# Editing a nanobody against a Leptobrachium chemokine-like protein

The target was a chemokine interleukin-8-like domain-containing protein from Leptobrachium leishanense, possibly represented here by a single domain.

Target sequence: QVCEGINVGKISSCCTRVSANKIKETVVEFLIQKEDLPCVEAVIFITENGKIHCSRPNLPWVAHKMKEIM

Starting nanobody (VHH): QVQLQESGGGLVQAGGSLRLSCTASGRTSSLGTMGWFRQAPGKDREFVAAIRLSSGSTDNAGSVKGRFTISRDNAKNTVYLQMNSLKPEDTAVYYCAAAMGYIRTLEQFYAYWGQGTQVTVSS

The two are predicted to dock like this:
């Protein structure tokens, strides 16, 4: 599943669903979103082109990607 | 719940220096990034500088590079903006901002904001 992204004033500025799919683009930033329905627990990755991906937390590749950015 | 409080603003002559402080309180352990934005009269708010709290890595806007330095004191939950070689063009309200994550320059990713502190640089 792929999230359309976070944008103030459009999608409640949060991820409401997440994907387990690996992100192919270069990722440069991330945010941690805690569950607060309709916002679900997510790692929000931002690509160098500004695209936003809502990723399922607690996946090995997600944890690895966060460490690379840190 | 995170609250941000700026201090250190004021009036200074061109060529002078100021140091701004921003202290975070509340649930601060999850903060990953703090930074500064500014808004001059009649202009859009713009990025100034940011620091990732864990690594200490920083970003600076081109217009302030070499003149402004962002730093942190994690024990005090405080970040500083050292502003040197100030110009009248630096006159603005300076806002502290913070995010839960590793974020760079785009203000939409900063969830927490202070009330701002005025910096006025006279010629």
């Amino acid at each position: 599943q792929v999230c359309e992204g976070i944008n103030v004033g459009k999608i409640s500025s949060c991820c409401t669903r997440v994907s387990a799919n690996k992100i192919k683009e270069t990722v440069v930033e991330f945010l941690i979103q805690k569950e607060d329905l309709p916002c679900v627990e997510a790692v929000i990755f931002i690509t160098e082109n500004g695209k936003i991906h809502c990723s399922r937390p607690n996946l090995p590749w997600v944890a690895h990607k966060m460490k690379e950015i840190m | 719940q995170v609250q941000l409080q700026e201090s250190g603003g004021g009036l200074v002559q061109a060529g002078g220096s100021l140091r701004l402080s921003c202290t975070a309180s509340g649930r601060t352990s999850s903060l990953g990034t703090m930074g500064w934005f500014r808004q001059a009269p009649g202009k859009d708010r713009e990025f100034v500088a940011a620091i990732r709290l864990s690594s200490g890595s920083t970003d600076n806007a081109g217009s302030v590079k070499g003149r402004f330095t962002i730093s942190r004191d994690n024990a005090k939950n405080t970040v500083y903006l050292q502003m040197n070689s100030l110009k009248p063009e630096d006159t603005a309200v300076y806002y502290c901002a913070a995010a839960m994550g590793y974020i760079r320059t785009l203000e939409q990713f900063y969830a927490y904001w202070g009330q701002g502190t005025q910096v006025t640089v006279s010629s």

The site centred on the target strand from Val28 to Ile32, together with Ile46 and Ile52 in other strands, loop residues Asn7 to Gly9, helical Ile69 and terminal Met70. The starting binder engaged it through CDR3, its third complementarity-determining loop. Numbering is sequential along each chain.

All structures and binding changes were computed, and none was measured. Each candidate was made from and compared with the parent sequence, the best design up to that point.

## 1. I103Q, R104Q and F109H

Taken together, I103Q, R104Q and F109H were predicted to disfavor binding strongly. In the parent's CDR3, Ile103 rested against target Leu31, Arg104 against Glu29, and Phe109 against Leu31 and Ile46. The candidate could not be placed reliably, perhaps because polar replacements suited the hydrophobic patch poorly.

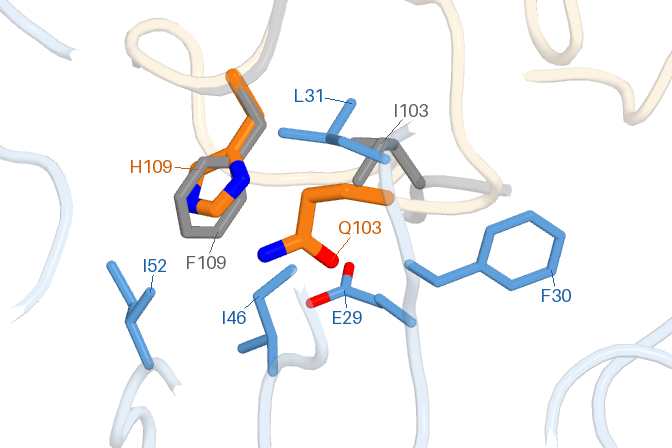
I103Q and F109H overlaid on the earlier pose, with old side chains gray, new ones orange, and target residues, including Leu31 and Ile46, blue. Only one of the repeated predictions is pictured each time, with dashes for its possible hydrogen bonds; a bond that most other predictions lack is treated as absent in the text.

## 2. G101N, Y102S and F109L

Carrying G101N, Y102S and F109L, the binder formed a much weaker predicted interaction than the parent sequence. Its Tyr102 had shared a backbone hydrogen bond with target Phe30 and lain against Phe30 and Met70. No dependable pose emerged, and removing two aromatic rings may have sacrificed too much packing surface.

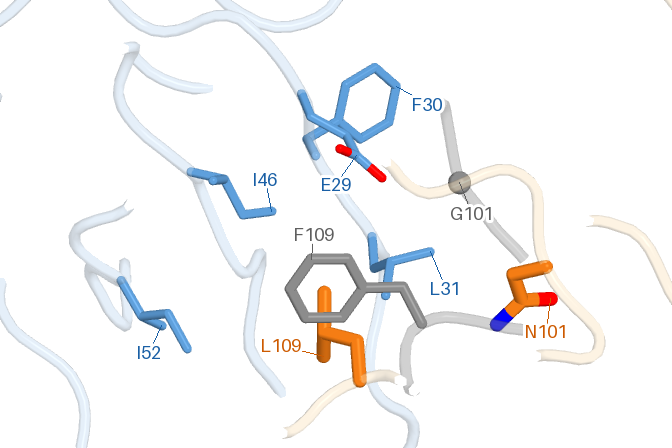
F109L and G101N with target Phe30, Leu31, Ile46 and Ile52.

## 3. M100Q

What M100Q produced was weaker predicted binding. Binder Met100 had formed a backbone-to-backbone hydrogen bond with target Ile32. Glutamine can make the same bond, so this contact did not explain the loss, and the new pose was uncertain.

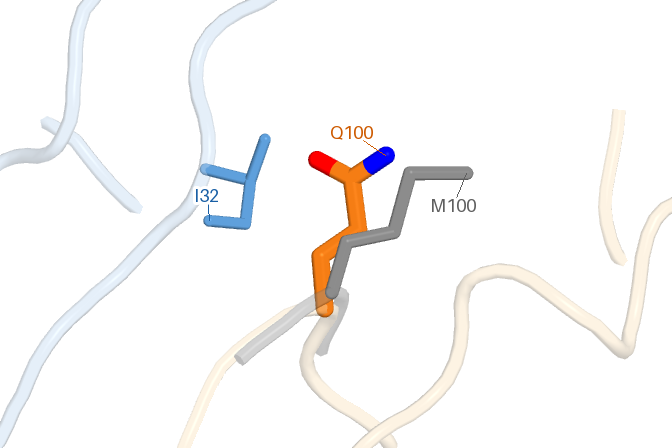
M100Q with target Ile32.

## 4. I103H

In short, the prediction for I103H was much worse binding. Isoleucine had provided a nonpolar partner for target Leu31. Histidine's flat, polar ring probably fitted that surface less well, although its contacts could not be established.

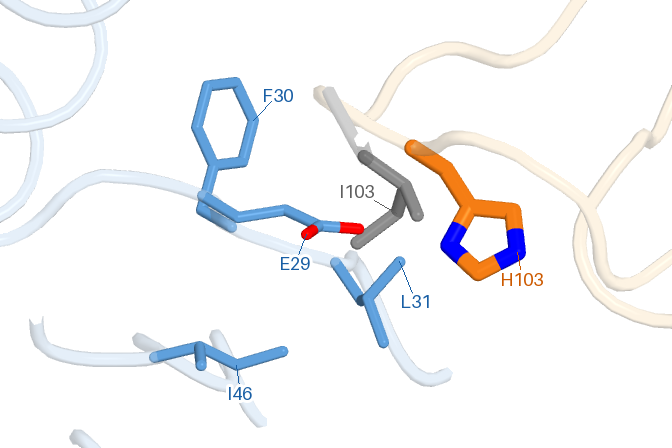
I103H with target Glu29, Phe30, Leu31 and Ile46.

## 5. G101F

On its own, G101F appeared to disfavor modelled binding strongly. Binder Gly101 only grazed target Phe30 and Leu31, but lay between two residues hydrogen-bonded to that strand. The candidate had no trustworthy pose, suggesting that the loop needed glycine's small size or backbone freedom.

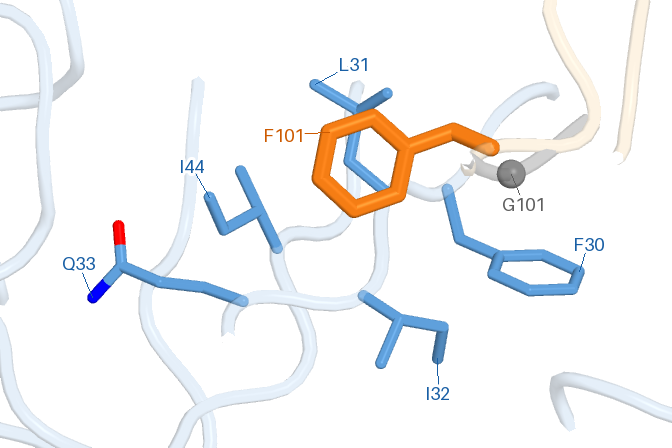
G101F overlaid on the earlier pose, with target Phe30, Leu31 and Ile32.

## 6. Q108L

With Q108L, the computed interaction was far weaker than that of the parent sequence. Gln108 in CDR3 had only brushed target Val8, and the leucine candidate could not be positioned reliably. So marginal a contact did not account for the loss.

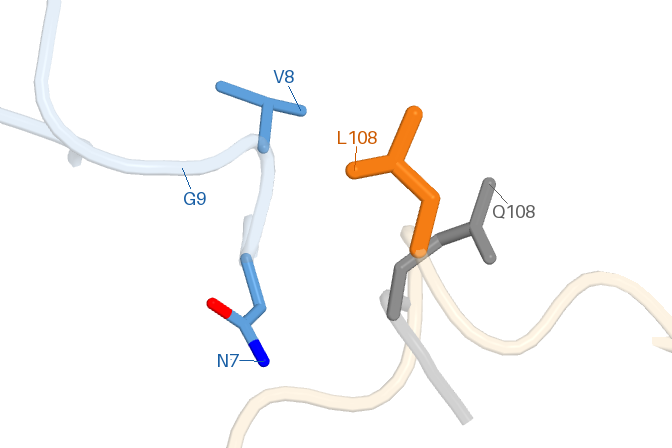
Q108L with target Asn7, Val8 and Gly9.

## 7. S54G

What S54G produced was tighter predicted binding. This CDR2 position made no consistent target contact as either serine or glycine, leaving the gain unexplained by contacts. Glycine may have allowed a more favorable loop shape. The edit was carried forward.

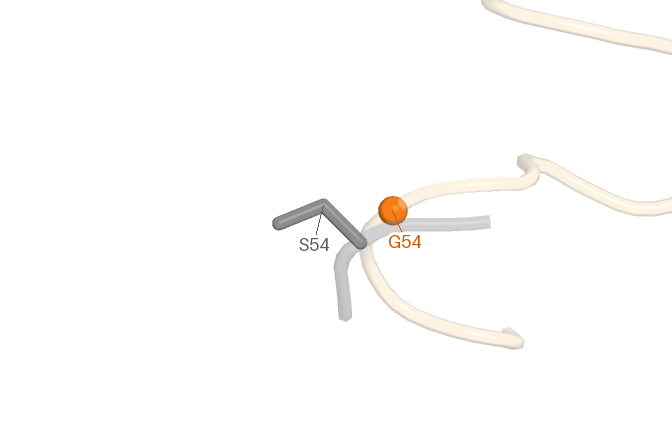
S54G, with no target residue near enough to be drawn.

## 8. M100Q

For M100Q, now alongside Gly54, the forecast was much worse binding. The parent still paired the backbone of Met100 with target Ile32, whereas the candidate's placement was unresolved. Methionine's nonpolar side chain may have supported the loop in this background.

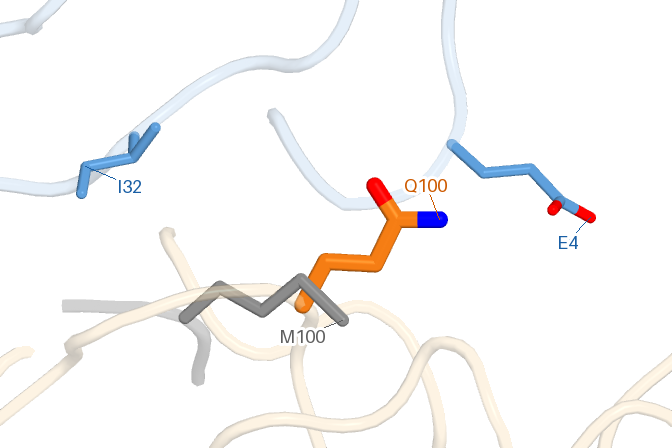
M100Q with target Glu4 and Ile32.

## 9. S55R, M100Q and E107A

As a group, S55R, M100Q and E107A were predicted to impair binding greatly. Neither Ser55 in CDR2 nor Glu107 in CDR3 had contacted the target consistently, while Met100 bonded to target Ile32. The edits made the binder more positive, but without a credible pose or separate tests of each, the cause remained unclear.

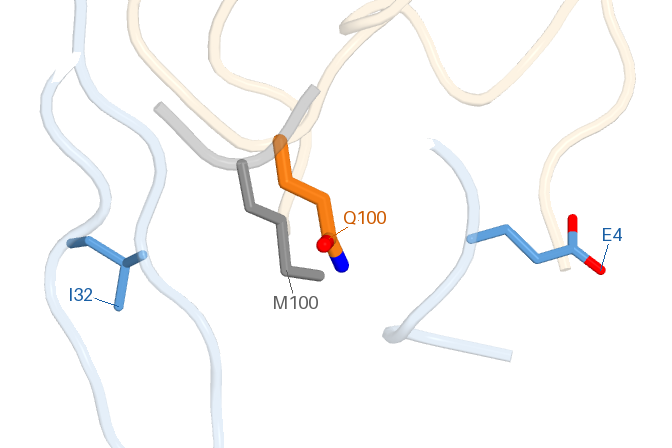
The M100Q edit of this candidate, with target Glu4 and Ile32.

## 10. Y102F

Carrying Y102F, the binder was expected to bind much more weakly than the parent sequence. Phenylalanine retained the backbone that had bonded to target Phe30 and a ring suited to packing against Phe30 and Met70, yet no reliable pose resulted. This implicated the tyrosine hydroxyl, although the contacts revealed no partner for it.

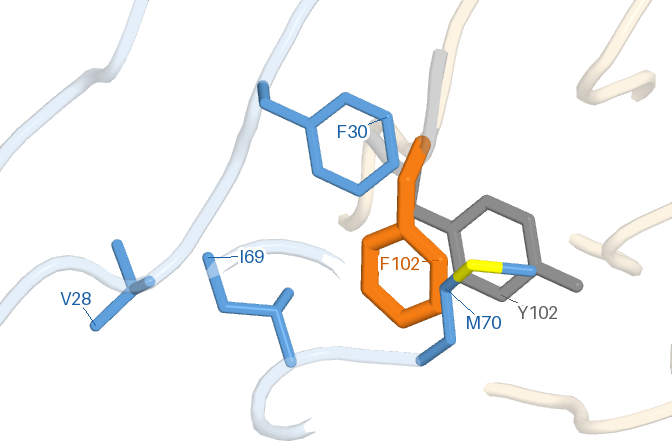
Y102F with target Val28, Phe30, Ile69 and Met70.

## 11. A99P, Y102H and A111V

A99P, Y102H and A111V produced far weaker predicted binding. In CDR3, Ala99 had lightly touched target Leu31, and Ala111 had no regular partner. The new arrangement was uncertain. Proline may have constrained the loop, or histidine may have covered target Phe30 and Met70 less well than tyrosine.

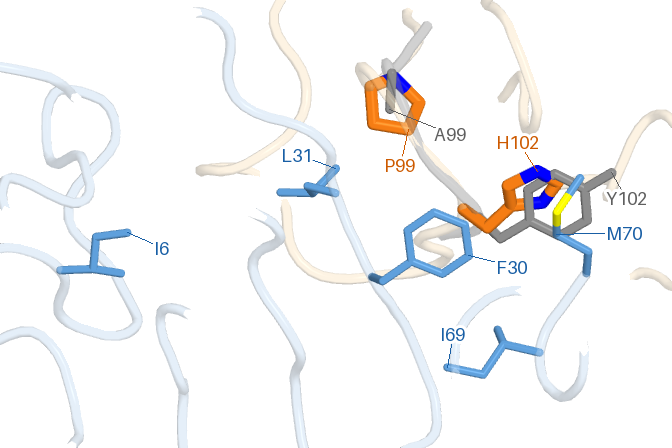
Y102H and A99P with target Phe30, Leu31, Ile69 and Met70.

## 12. A99W, Y102V and T105H

In brief, A99W, Y102V and T105H gave much worse computed binding. Bulky rings replaced binder Ala99 and Thr105, which had skimmed target Leu31 and Glu29, respectively, while valine replaced the ring beside target Phe30. Crowding and lost packing were both plausible, but the candidate lacked a convincing pose.

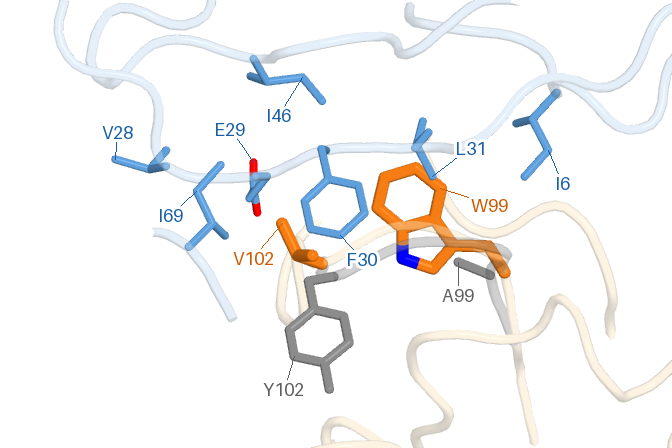
Y102V and A99W overlaid on the earlier pose, with target Glu29, Phe30, Leu31 and Ile69.

## 13. G32M, S55R and M100Q

Taken together, G32M, S55R and M100Q were predicted to favor binding strongly. Where binder Gly32 and Ser55 had lacked lasting contacts, Met32 in CDR1 now packed against target Phe30, and Arg55 in CDR2 hydrogen-bonded to the backbone of target Met70. Gln100 preserved the backbone bond with target Ile32.

Flexible, nonpolar methionine suits an aromatic surface, and arginine can reach distant backbone oxygens, so the gain plausibly came from extending the interface beyond CDR3. Candidate 9 had shared S55R and M100Q, but it also carried E107A, so the comparison did not isolate G32M. All three edits joined S54G in the parent sequence.

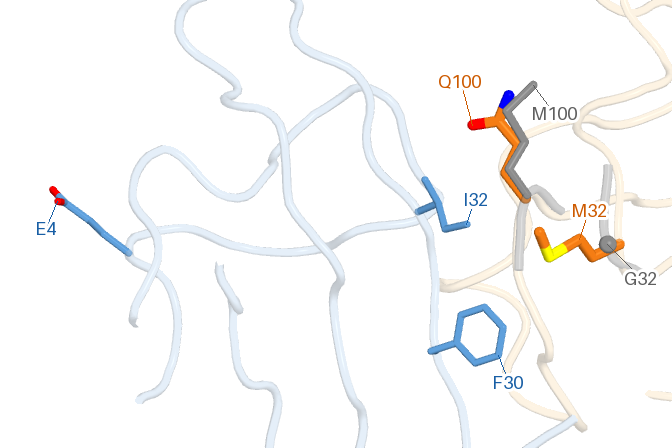
M100Q and G32M with target Glu4, Phe30 and Ile32.

## 14. Q100L, G101E and R104H

With Q100L, G101E and R104H, the modelled interaction was much weaker than that of the parent sequence. All three positions lined the target strand, where the backbones of binder Gln100 and Arg104 had bonded to Ile32 and Glu29, respectively. No secure placement was found. Glutamate may have brought unwelcome bulk and charge beside target Phe30 and Leu31.

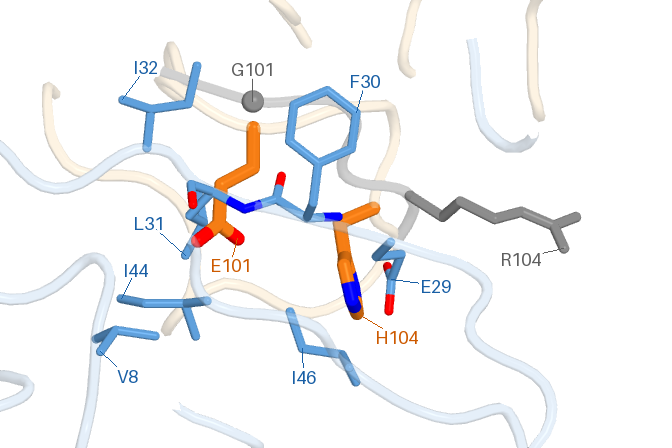
R104H and G101E overlaid on the earlier pose, with target Glu29, Phe30, Leu31 and Ile32.

## 15. G101Y, I103F and Y110H

What G101Y, I103F and Y110H produced was a large loss of predicted binding. Binder Ile103 had nestled against target Glu29 and Leu31, while Tyr110 only grazed target Gly9. The new contacts were indeterminate, but rings at binder positions 101 and 103 could have crowded the strand.

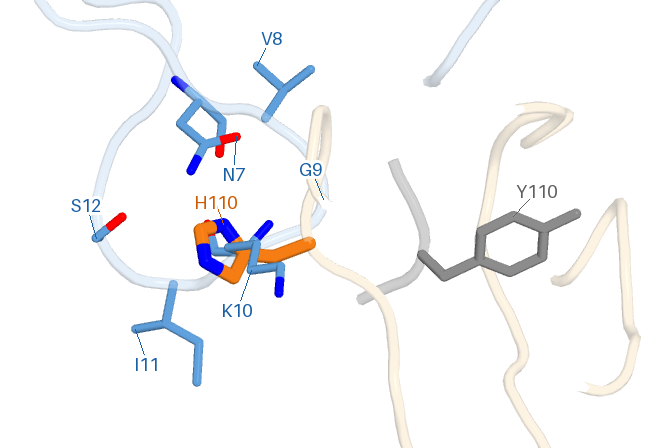
Y110H overlaid on the earlier pose, with target Asn7 through Ser12.

## 16. A99V, F109H and A111H

For A99V, F109H and A111H, the prediction was worse binding. Binder Phe109 had packed against target Leu31, Ile46 and Ile52, whereas His109 kept only Ile46. Val99 still just brushed target Leu31, and position 111 traded a faint contact with Gly9 for faint ones with Leu31 and Ile32.

Binder Arg55 and Gln100 gained packing against target Met70 and Ile32, respectively, without offsetting the loss. Poorer coverage of the hydrophobic patch by the smaller, polar His109 was a plausible cause, though it was not isolated.

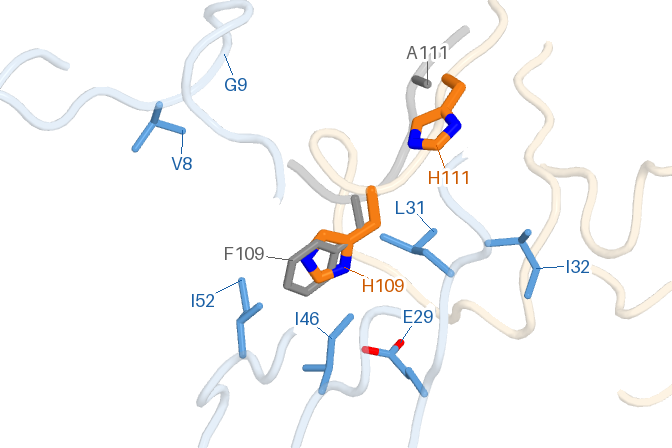
F109H and A111H with target Gly9, Leu31, Ile32, Ile46 and Ile52.

## 17. R55S, Y102G and R104S

In combination, R55S, Y102G and R104S appeared to disfavor computed binding strongly. The binder adopted a different pose, in which Ser55 lacked the bond to target Met70 and Ser104 left target Glu29 for glancing contacts with Gly9, Ile11 and Leu31. Gly102 kept the backbone bond to target Phe30 and added one to Glu29, but tyrosine's packing against Phe30, Ile69 and Met70 was gone. Backbone bonds thus seemed unable to replace side-chain contacts.

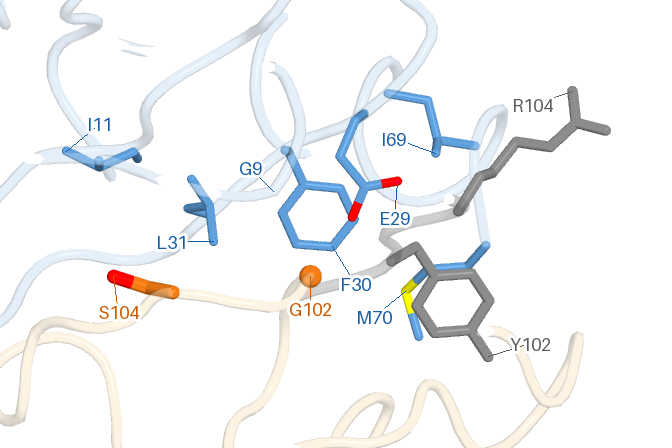
Y102G and R104S with target Gly9, Glu29, Phe30, Ile69 and Met70.

## 18. R104Y

Carrying R104Y, the binder formed a far weaker predicted interaction than the parent sequence. Arg104 had lain against target Glu29 and bonded to it through its own backbone. The tyrosine candidate could not be placed with confidence. A flexible, positive side chain probably suited this acidic neighbor better than a rigid, neutral ring.

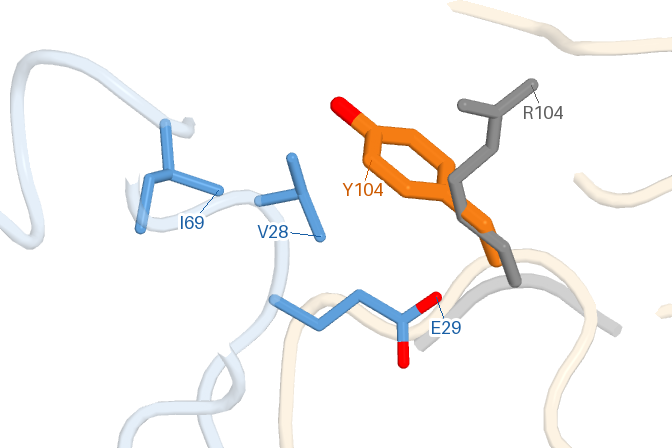
R104Y with target Val28, Glu29 and Ile69.

## 19. G101Y

What G101Y produced was much weaker modelled binding. A large ring replaced the glycine that skimmed target Phe30 and Leu31, and no dependable pose remained. As with G101F, limited room or a need for glycine's flexibility was the likely explanation.

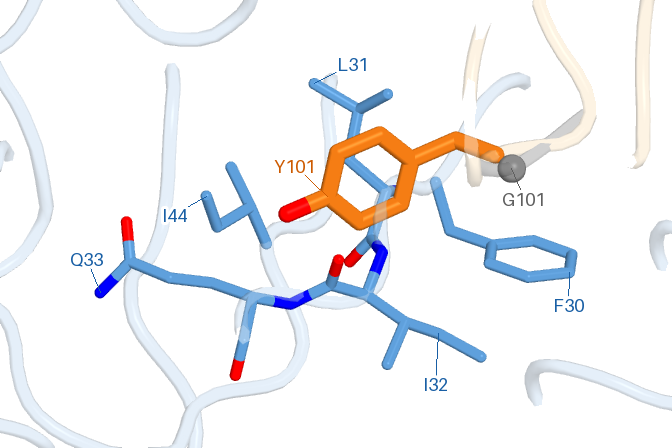
G101Y overlaid on the earlier pose, with target Phe30, Leu31 and Ile32.

## Final design and predicted preferences

Candidate 13, carrying G32M, S54G, S55R and M100Q, was the best overall. It was predicted to bind far better than the starting nanobody, with moderate confidence in the modelled interface.

Final sequence: QVQLQESGGGLVQAGGSLRLSCTASGRTSSLMTMGWFRQAPGKDREFVAAIRLGRGSTDNAGSVKGRFTISRDNAKNTVYLQMNSLKPEDTAVYYCAAAQGYIRTLEQFYAYWGQGTQVTVSS

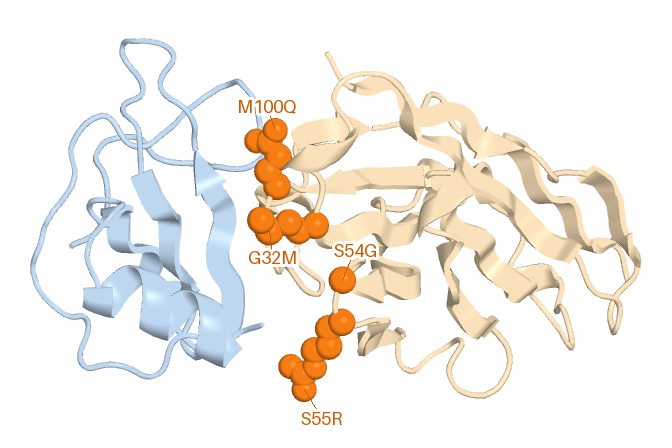
The whole final complex, with the target pale blue, the binder pale orange and side chains that differ from the start as orange spheres.

The predictions favored a CDR3 that hydrogen-bonded to the target strand through the backbone at binder positions 100, 102 and 104. Along this loop, they favored glycine at 101, tyrosine at 102 against target Phe30, Ile69 and Met70, aliphatic isoleucine at 103 against Leu31, and arginine at 104 beside Glu29. Evidence from combined edits also supported phenylalanine at 109 over target Leu31, Ile46 and Ile52, nonpolar methionine at 32 against Phe30, and a long hydrogen-bond donor, arginine, at 55 reaching Met70. Glycine at 54 helped without steady contact.

The predictions argued against bulk at binder position 101, polar replacements over the hydrophobic patch, tyrosine at 104, leucine at 108 and even the conservative Y102F. Glutamine at 100 was unfavorable alone and featured in an improvement only alongside both Met32 and Arg55. Overall, they favored preserving the CDR3 core while adding contacts from CDR1 and CDR2.